Side-chain swaps in an antibody Fv against a Vitreoscilla LprI-like protein

Target, a lysozyme inhibitor LprI-like N-terminal domain-containing protein from Vitreoscilla (possibly just one domain of it): MKFTSVWFIGALMTISAVAYTQPTYDPECYAKAQYAQDAQRCNQIRHQHFDRILNQSYQALLKKQSKTGQKSLRQIQRAWLQERDDVCHELVAKAVVSAGQIGDACFADWTEERALTMRVWLQKNKRF

Starting antibody Fv: VH: EVQLQQSGAELVKPGASVKLSCTASGFDFDIHFAHWVKQRPEQGLEWIGRIIPGYGYTKYDPKFQGKATITADTSSNSAYLQLSSLTSEDTAVYYCSRSKPRRGLDYWGQGTLVTVSA VL: DIQMTQSPSSLSASLGGKVTITCKASQDIYSFLAWYQHKPGKGPRLLIHYASRLQPGIPSRFSGSGSGRDYSFSISNLEPEDIATYYCLQLWSLPTFGGGTKLEIK

Modelled complex:
Amino acid sequence: MKFTSVWFIGALMTISAVAYTQPTYDPECYAKAQYAQDAQRCNQIRHQHFDRILNQSYQALLKKQSKTGQKSLRQIQRAWLQERDDVCHELVAKAVVSAGQIGDACFADWTEERALTMRVWLQKNKRF
Amino acid sequence: EVQLQQSGAELVKPGASVKLSCTASGFDFDIHFAHWVKQRPEQGLEWIGRIIPGYGYTKYDPKFQGKATITADTSSNSAYLQLSSLTSEDTAVYYCSRSKPRRGLDYWGQGTLVTVSA
Amino acid sequence: DIQMTQSPSSLSASLGGKVTITCKASQDIYSFLAWYQHKPGKGPRLLIHYASRLQPGIPSRFSGSGSGRDYSFSISNLEPEDIATYYCLQLWSLPTFGGGTKLEIK
């Protein structure tokens, strides 16, 4: 599974150091937001956070599957990634203004929901 | 398949408290938002608050702070709404609903009538 | 706190006709808006989310549009079962409903 968002963020700090610290997601981020840019930053941080959790939970769940189950789980996850991308890119394409805000919110929402779903499947030892 | 089954009608006295239940089936309760919505005949729909059952995180409309308490029990797939210090203005139908983030409240319970009467 | 101003509060229309309902938000809600149908004795029914995306199973005679703070909902080819109260709901921040629109068919 590919979560390309981490790489675009990591490359932003190429001048200063080899490593950078990823922002920590604060559930109260939105309560502190006053402007659209603040909420957009909350969505970007939330997307990064749950993208990492999704990837970790997905890999753990794969290790618990038979070879046939792994094939099924990979197919299901690829279909989900395609659906997320199709929906969120359509919203961005329809946007007259604020496309970045809309896109960041959409990707964060979908990725969080999926990460939580994958965690529940892992906790329940779901077989695929 | 997806069902939200709410507890029965309540007739209660002013000043008391009441606890309503909503039992989910046919979906992953822990990871969906569980919402409560108030409907008075002449006032339309009012969002009360929500919980994320697997995490216990709640949010409330400010108008219901101190009035409403939302809890969940993941072992019974149930969400609860407690209303305290009841007055006649709390007489309403209360709905539970579920959602995914920002995608709308897509499935609803049948509603629970609470009547506050002396 | 985002206020939703829904118009009109009631309307009457003929079978086969078309109606349009509007919601105006007190601030930009970035198309995070849903439309609901509510009939007495039943829970509300989600018709549209993301301002314009029809829920599965909802007839295409229901439509939504808008952006920013201004959103519209339309029903074409009105049928008797469309008698209901309709609500918008913003989902950008803490959810808030519009005041509702009662639709009657004459």

The site was mostly helical, mixing acidic residues (E90, D109, E113) with hydrophobic patches (V87 and L91; I102 and A105; L116 and V120). At the start, CDR-H3 faced D109 and E113, CDR-H1 and CDR-H2 lay around L116, and the light chain covered the other two patches.

H: and L: mark the binder's heavy and light chains, and residues without a prefix belong to the target. Numbering is sequential along each chain, not by an antibody scheme. All structures here were computer models, and their effects on binding were predicted by scoring the interfaces, not measured.

1. H:P101G with H:R102D, in CDR-H3, was predicted to bind far more weakly than the starting design. H:P101 had rested against D109 and E113, while H:R102 formed a salt bridge with D109 despite lying near the positive R46. The variant could not be placed reliably on the target. Aspartate might have been repelled by D109, and glycine might have loosened the loop, but the two effects could not be separated.

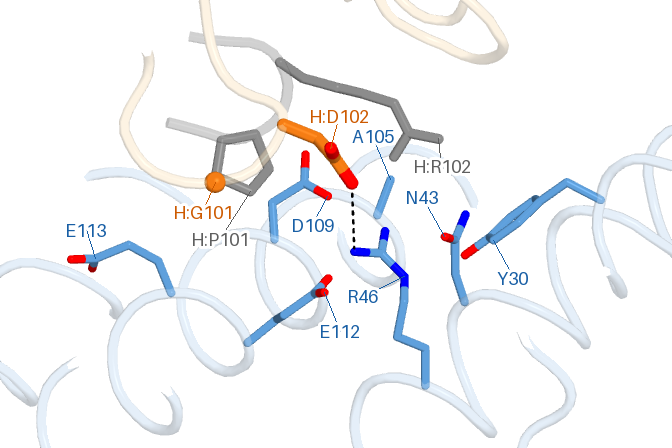
H:P101G and H:R102D near R46, D109 and E113, with old side chains in gray, new ones in orange and target residues in blue. Throughout, dashed lines are the polar contacts of just the one model drawn; some don't hold up in repeat predictions, and the text doesn't count them.

2. With H:P101V in CDR-H3 and L:Y50S in CDR-L2, predicted affinity fell sharply. Besides the proline's contacts, the start had L:Y50 lying across V87 and L91 and hydrogen-bonding to W110. No dependable binding mode emerged for the variant. Serine keeps a hydroxyl but lacks the ring's reach and hydrophobic surface, a plausible cost, though the valine may also have contributed.

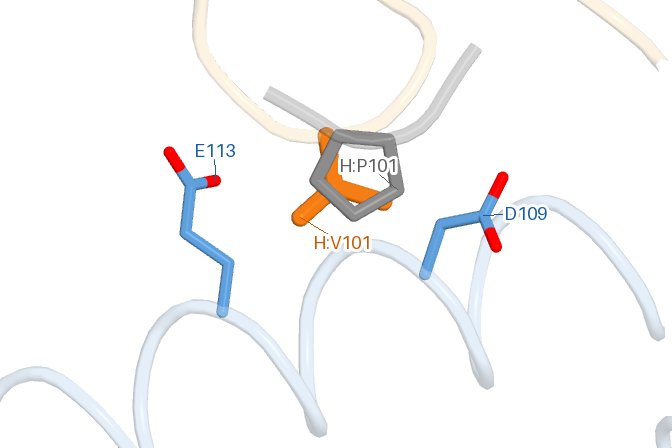
H:P101V beside D109 and E113.

3. The CDR-L1 pair L:Y30R and L:F32D was far inferior by the score. L:Y30 had touched S98, Q101 and I102, and L:F32 had covered A105. The model found no convincing arrangement for the new complex. Charged groups are costly to bury against nonpolar residues, and the aspartate may also have come uncomfortably near D109.

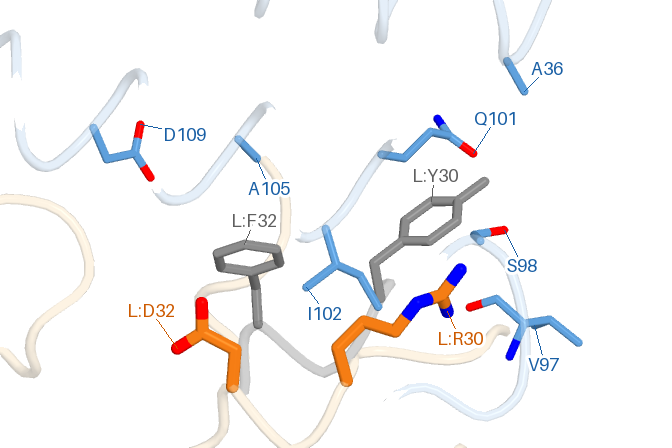
L:Y30R and L:F32D with S98, Q101, I102, A105 and D109.

4. Making H:R102K and H:R103K in CDR-H3 gave what was expected to be a much weaker binder. The arginines had formed salt bridges with D109 and E113 respectively, and H:R103 also leaned on W110. With lysines, the docking became uncertain. Charge was unchanged, so at least one position may have depended on arginine's longer reach or its flat, hydrogen-bonding guanidinium group.

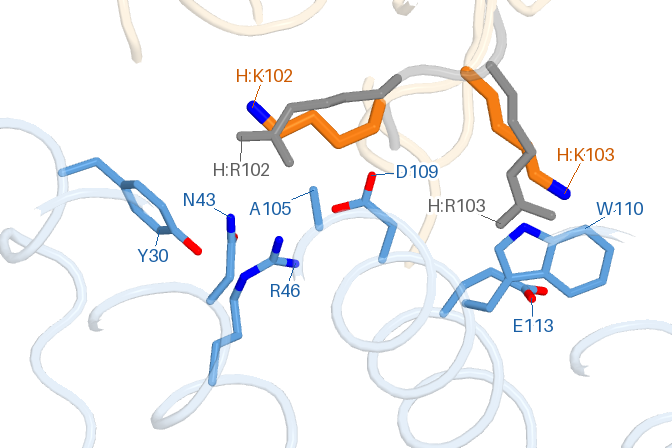
H:R102K and H:R103K, laid onto the earlier design's pose, near D109, W110 and E113.

5. L:W92Y, alone in CDR-L3, lowered predicted affinity greatly. The tryptophan had sat against A105, and the tyrosine variant had no trustworthy placement. A smaller ring might have covered that spot less well, but this modest contact hardly explained so large a drop. The starting design was still the current lead.

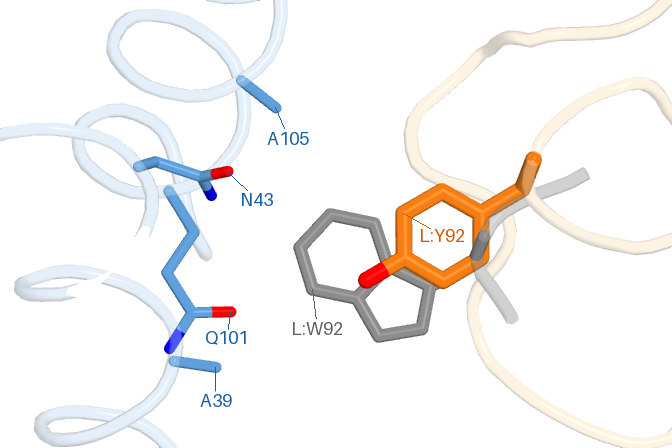
L:W92Y near A39, Q101 and A105.

6. H:I52F, in CDR-H2, was predicted to bind more tightly. The isoleucine had made no lasting contact with the target, whereas phenylalanine reached L116. The larger ring probably filled space beside that leucine and buried more hydrophobic surface. As the only swap, it earned the credit, and this variant became the current lead.

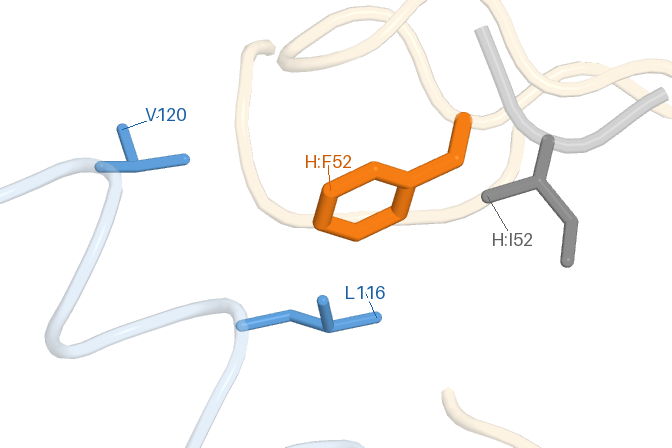
H:I52F beside L116 and V120.

7. Adding H:P101K in CDR-H3 and L:L94P in CDR-L3 raised predicted affinity. The proline at H:101 had touched only E113 in the lead. Lysine lay along D109 and E112, made a salt bridge with E112 and hydrogen-bonded through its backbone to E113, although it also approached R46. Neither residue at L:94 contacted the target steadily, and L:D28 gained a hydrogen bond to S98. A positive side chain in this acidic patch was the likelier explanation, but the new proline could have helped by shaping its loop. Both swaps were carried forward.

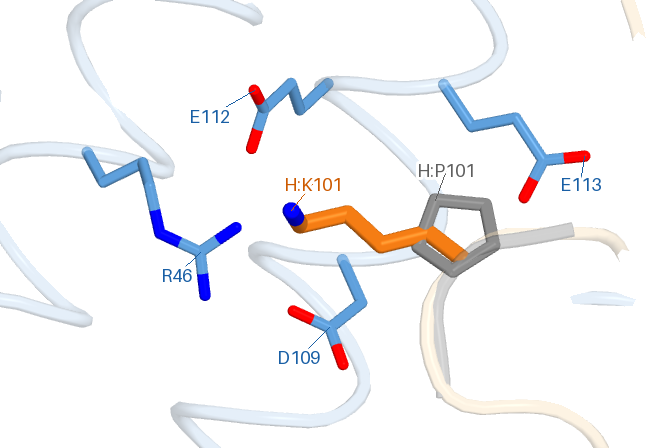
H:P101K among R46, D109, E112 and E113.

8. L:W92Y, now made on the current lead, left predicted affinity about the same. Tryptophan's contact with A105 gave way to a glancing one between tyrosine and A39. The contrast with variant 5 suggested that the effect depended on the background, perhaps because the improved heavy chain now held the complex in place. The lead kept its tryptophan.

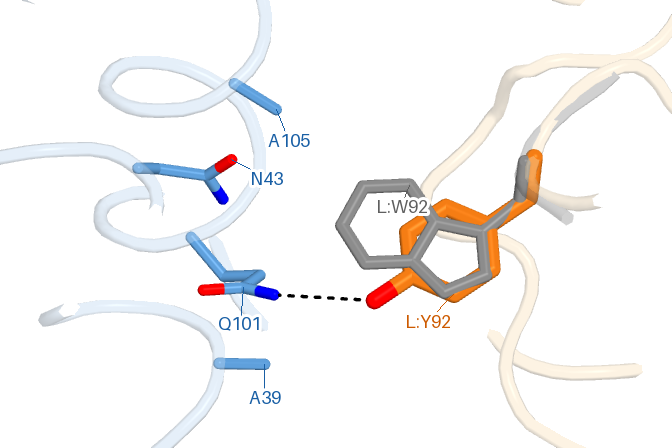
L:W92Y with A39, N43, Q101 and A105.

9. H:D28T in CDR-H1, together with L:R53I in CDR-L2, was much inferior by the score. In the lead, H:D28 formed a salt bridge with K124, while L:R53 rested on V87 and paired with E90. Threonine made no steady contact, and isoleucine only brushed L91 and K94. Losing charge pairs at both ends of the interface could have accounted for the drop, without showing which mattered more.

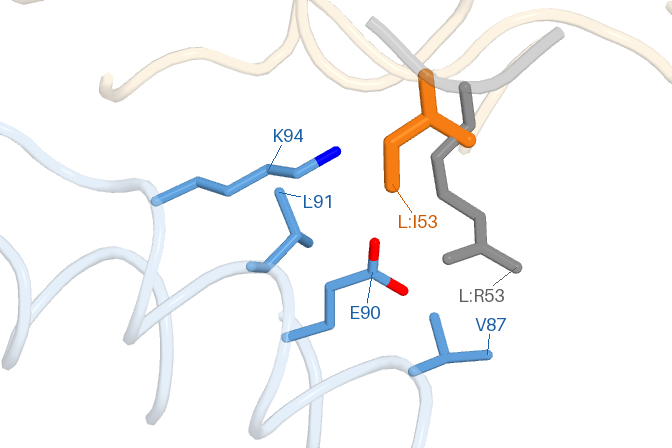
L:R53I near V87, E90, L91 and K94.

10. The single swap L:Q55E, at the end of CDR-L2, was predicted to bind more weakly. Neither side chain touched the target consistently. Elsewhere H:F33 gained contact with L116, but H:Y55 lost V120, H:K100 lost E113, and L:D28 lost its hydrogen bond to S98. Added negative charge may have been unwelcome opposite an acidic surface, though no direct contact explained the result.

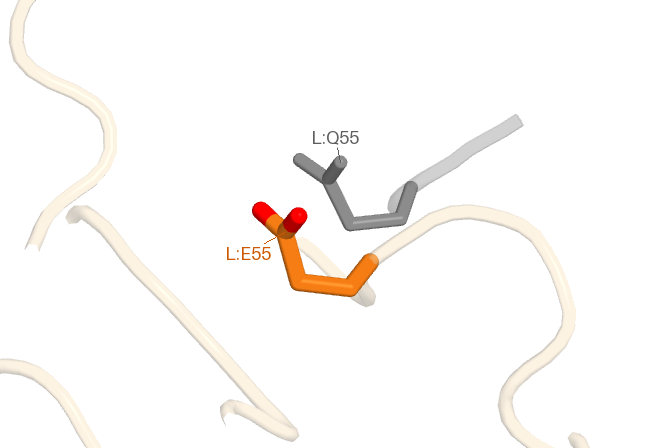
L:Q55E, with no target residue close enough to be drawn.

11. Combining H:D30W in CDR-H1 with H:Y57R in CDR-H2 sent predicted affinity steeply down. H:D30 had made a salt bridge with K124, and H:Y57 had just grazed L116. The variant's position on the target could not be established. Tryptophan removed a charge partner for K124 and added bulk, while arginine put a charge near a hydrophobic patch, so either could have been responsible.

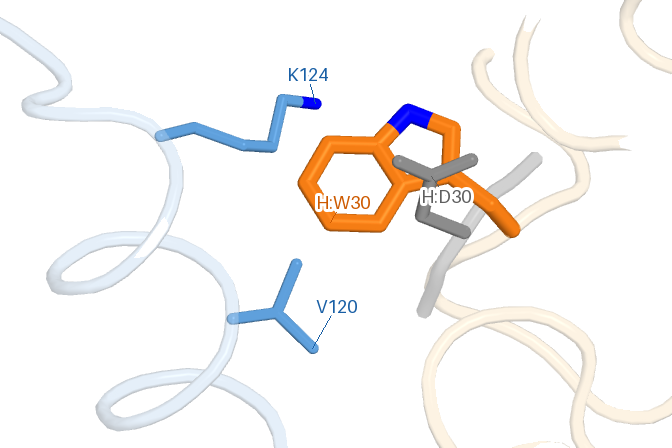
H:D30W, laid onto the earlier design's pose, beside V120 and K124.

12. L:Y50I in CDR-L2 plus L:W92V in CDR-L3 was expected to be a far weaker binder. Isoleucine kept the tyrosine's contact with L91 but lost V87 and the hydrogen bond to W110. Valine no longer reached A105, and L:Y30 lost touch with S98. Hydrophobic character alone apparently could not stand in for the size and hydrogen bonding of the original rings.

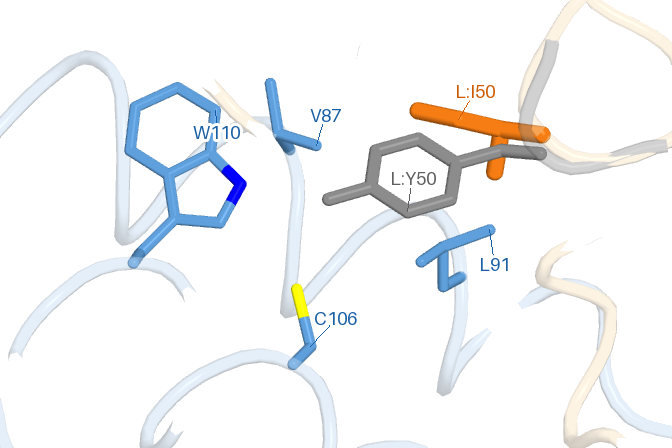
L:Y50I with V87, L91, C106 and W110.

13. L:R53I in CDR-L2 with L:W92Q in CDR-L3 scored about level with the current lead. Isoleucine lay against E90 without the salt bridge or the V87 contact, and glutamine made no steady replacement for tryptophan's contact with A105. H:D28 gained a hydrogen bond to W121, while L:D28 lost its bond to S98 and L:Y30 lost I102. Both positions thus seemed tolerant here, which shifted suspicion for variant 9 toward H:D28T without proving it. Neither swap was kept.

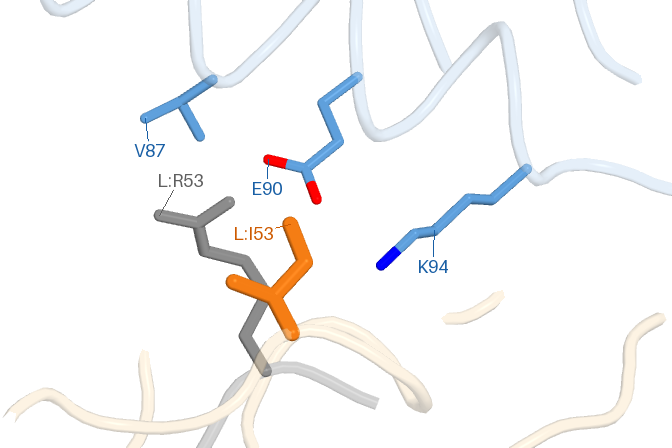
L:R53I beside V87, E90 and K94.

14. H:T58I, by CDR-H2, and L:F32Q, in CDR-L1, were together superior by the score. H:58 made no steady target contact before or after. At L:32, phenylalanine's contact with A105 was exchanged for a hydrogen bond from glutamine to D109. H:K100 also gained a hydrogen bond to T117 and L:W92 reached the target's Y30, while H:Y55 lost V120. A neutral amide can donate a hydrogen bond to D109, which the aspartate of variant 3 ordinarily could not. That made glutamine the more evident contributor, although it was never tested alone. Both swaps entered the current lead.

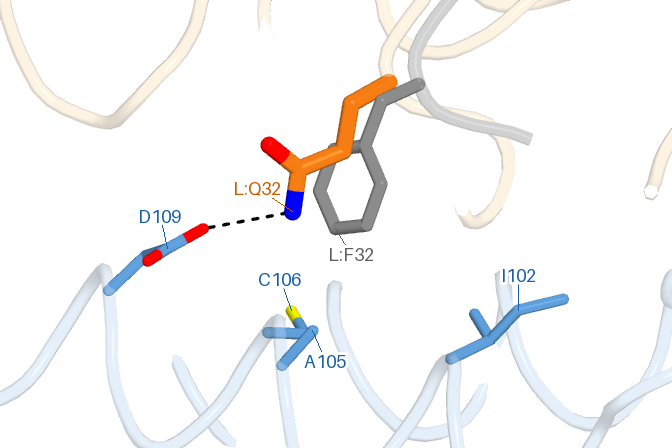
L:F32Q near I102, A105, C106 and D109.

15. H:G54D in CDR-H2 with L:Y50I in CDR-L2 was predicted to bind much more weakly. Glycine had only skimmed V120 and Q123, and aspartate added a salt bridge with K124. Isoleucine again kept L91 while losing V87 and W110. The whole binder shifted: H:F33 left E113, H:K100 lost its bond to T117, and H:K101 moved from E83 to pair with E112, close to R46, while H:R103 gained contact with W110. Losing the tyrosine was the recurring suspect, though replacing a glycine could also have strained CDR-H2.

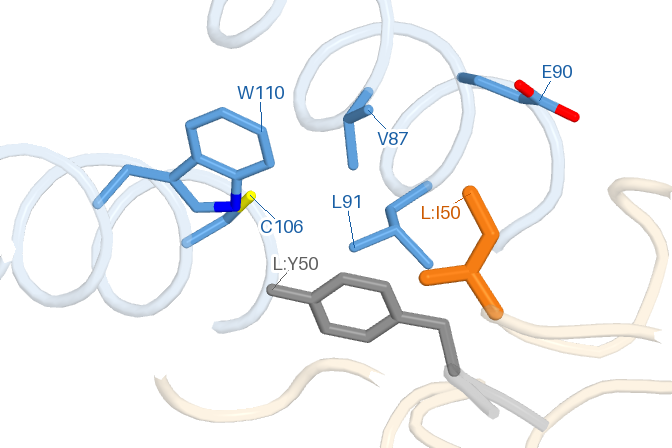
L:Y50I near V87, E90, L91 and W110.

The best design overall was variant 14, carrying H:I52F, H:T58I, H:P101K, L:F32Q and L:L94P. It had a confidently modelled interface and was predicted to bind far more tightly than the start.

Final sequence: VH: EVQLQQSGAELVKPGASVKLSCTASGFDFDIHFAHWVKQRPEQGLEWIGRIFPGYGYIKYDPKFQGKATITADTSSNSAYLQLSSLTSEDTAVYYCSRSKKRRGLDYWGQGTLVTVSA VL: DIQMTQSPSSLSASLGGKVTITCKASQDIYSQLAWYQHKPGKGPRLLIHYASRLQPGIPSRFSGSGSGRDYSFSISNLEPEDIATYYCLQLWSPPTFGGGTKLEIK

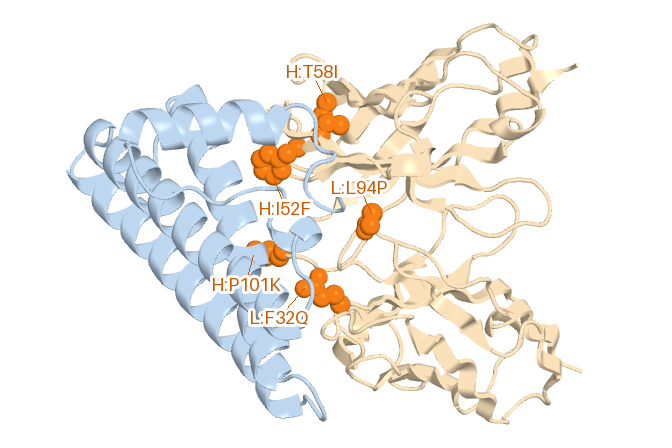
The whole final complex, with the target in pale blue, the binder in pale orange and side chains that differ from the start as orange spheres.

Against this target, the predictions favored a positive CDR-H3 over the acidic centre. In the final model, H:K100 touched E113 and hydrogen-bonded to T117, H:R102 paired with D109, and H:K101 and H:R103 paired with E83. The neutral donor L:Q32 also engaged D109.

On the flanks, they favored aromatic rings: H:F52 against L116, T117 and V120, supported by H:I31 and H:Y55; L:Y30 against Q101 and I102; and L:Y50 across V87 and L91, with its hydrogen bond to W110. Every variant lacking L:Y50 fell far behind, although each carried a second swap. The aspartates at H:28 and H:30, near K124, looked worth keeping, with the same caveat. L:53 and L:92 appeared more forgiving once the lead had improved.

The predictions argued against shrinking L:50, replacing both CDR-H3 arginines with lysine, charging the CDR-L1 aromatic positions, or adding acids at H:102 or L:55. They also gave no reason to count on one new salt bridge when established contacts were being lost elsewhere.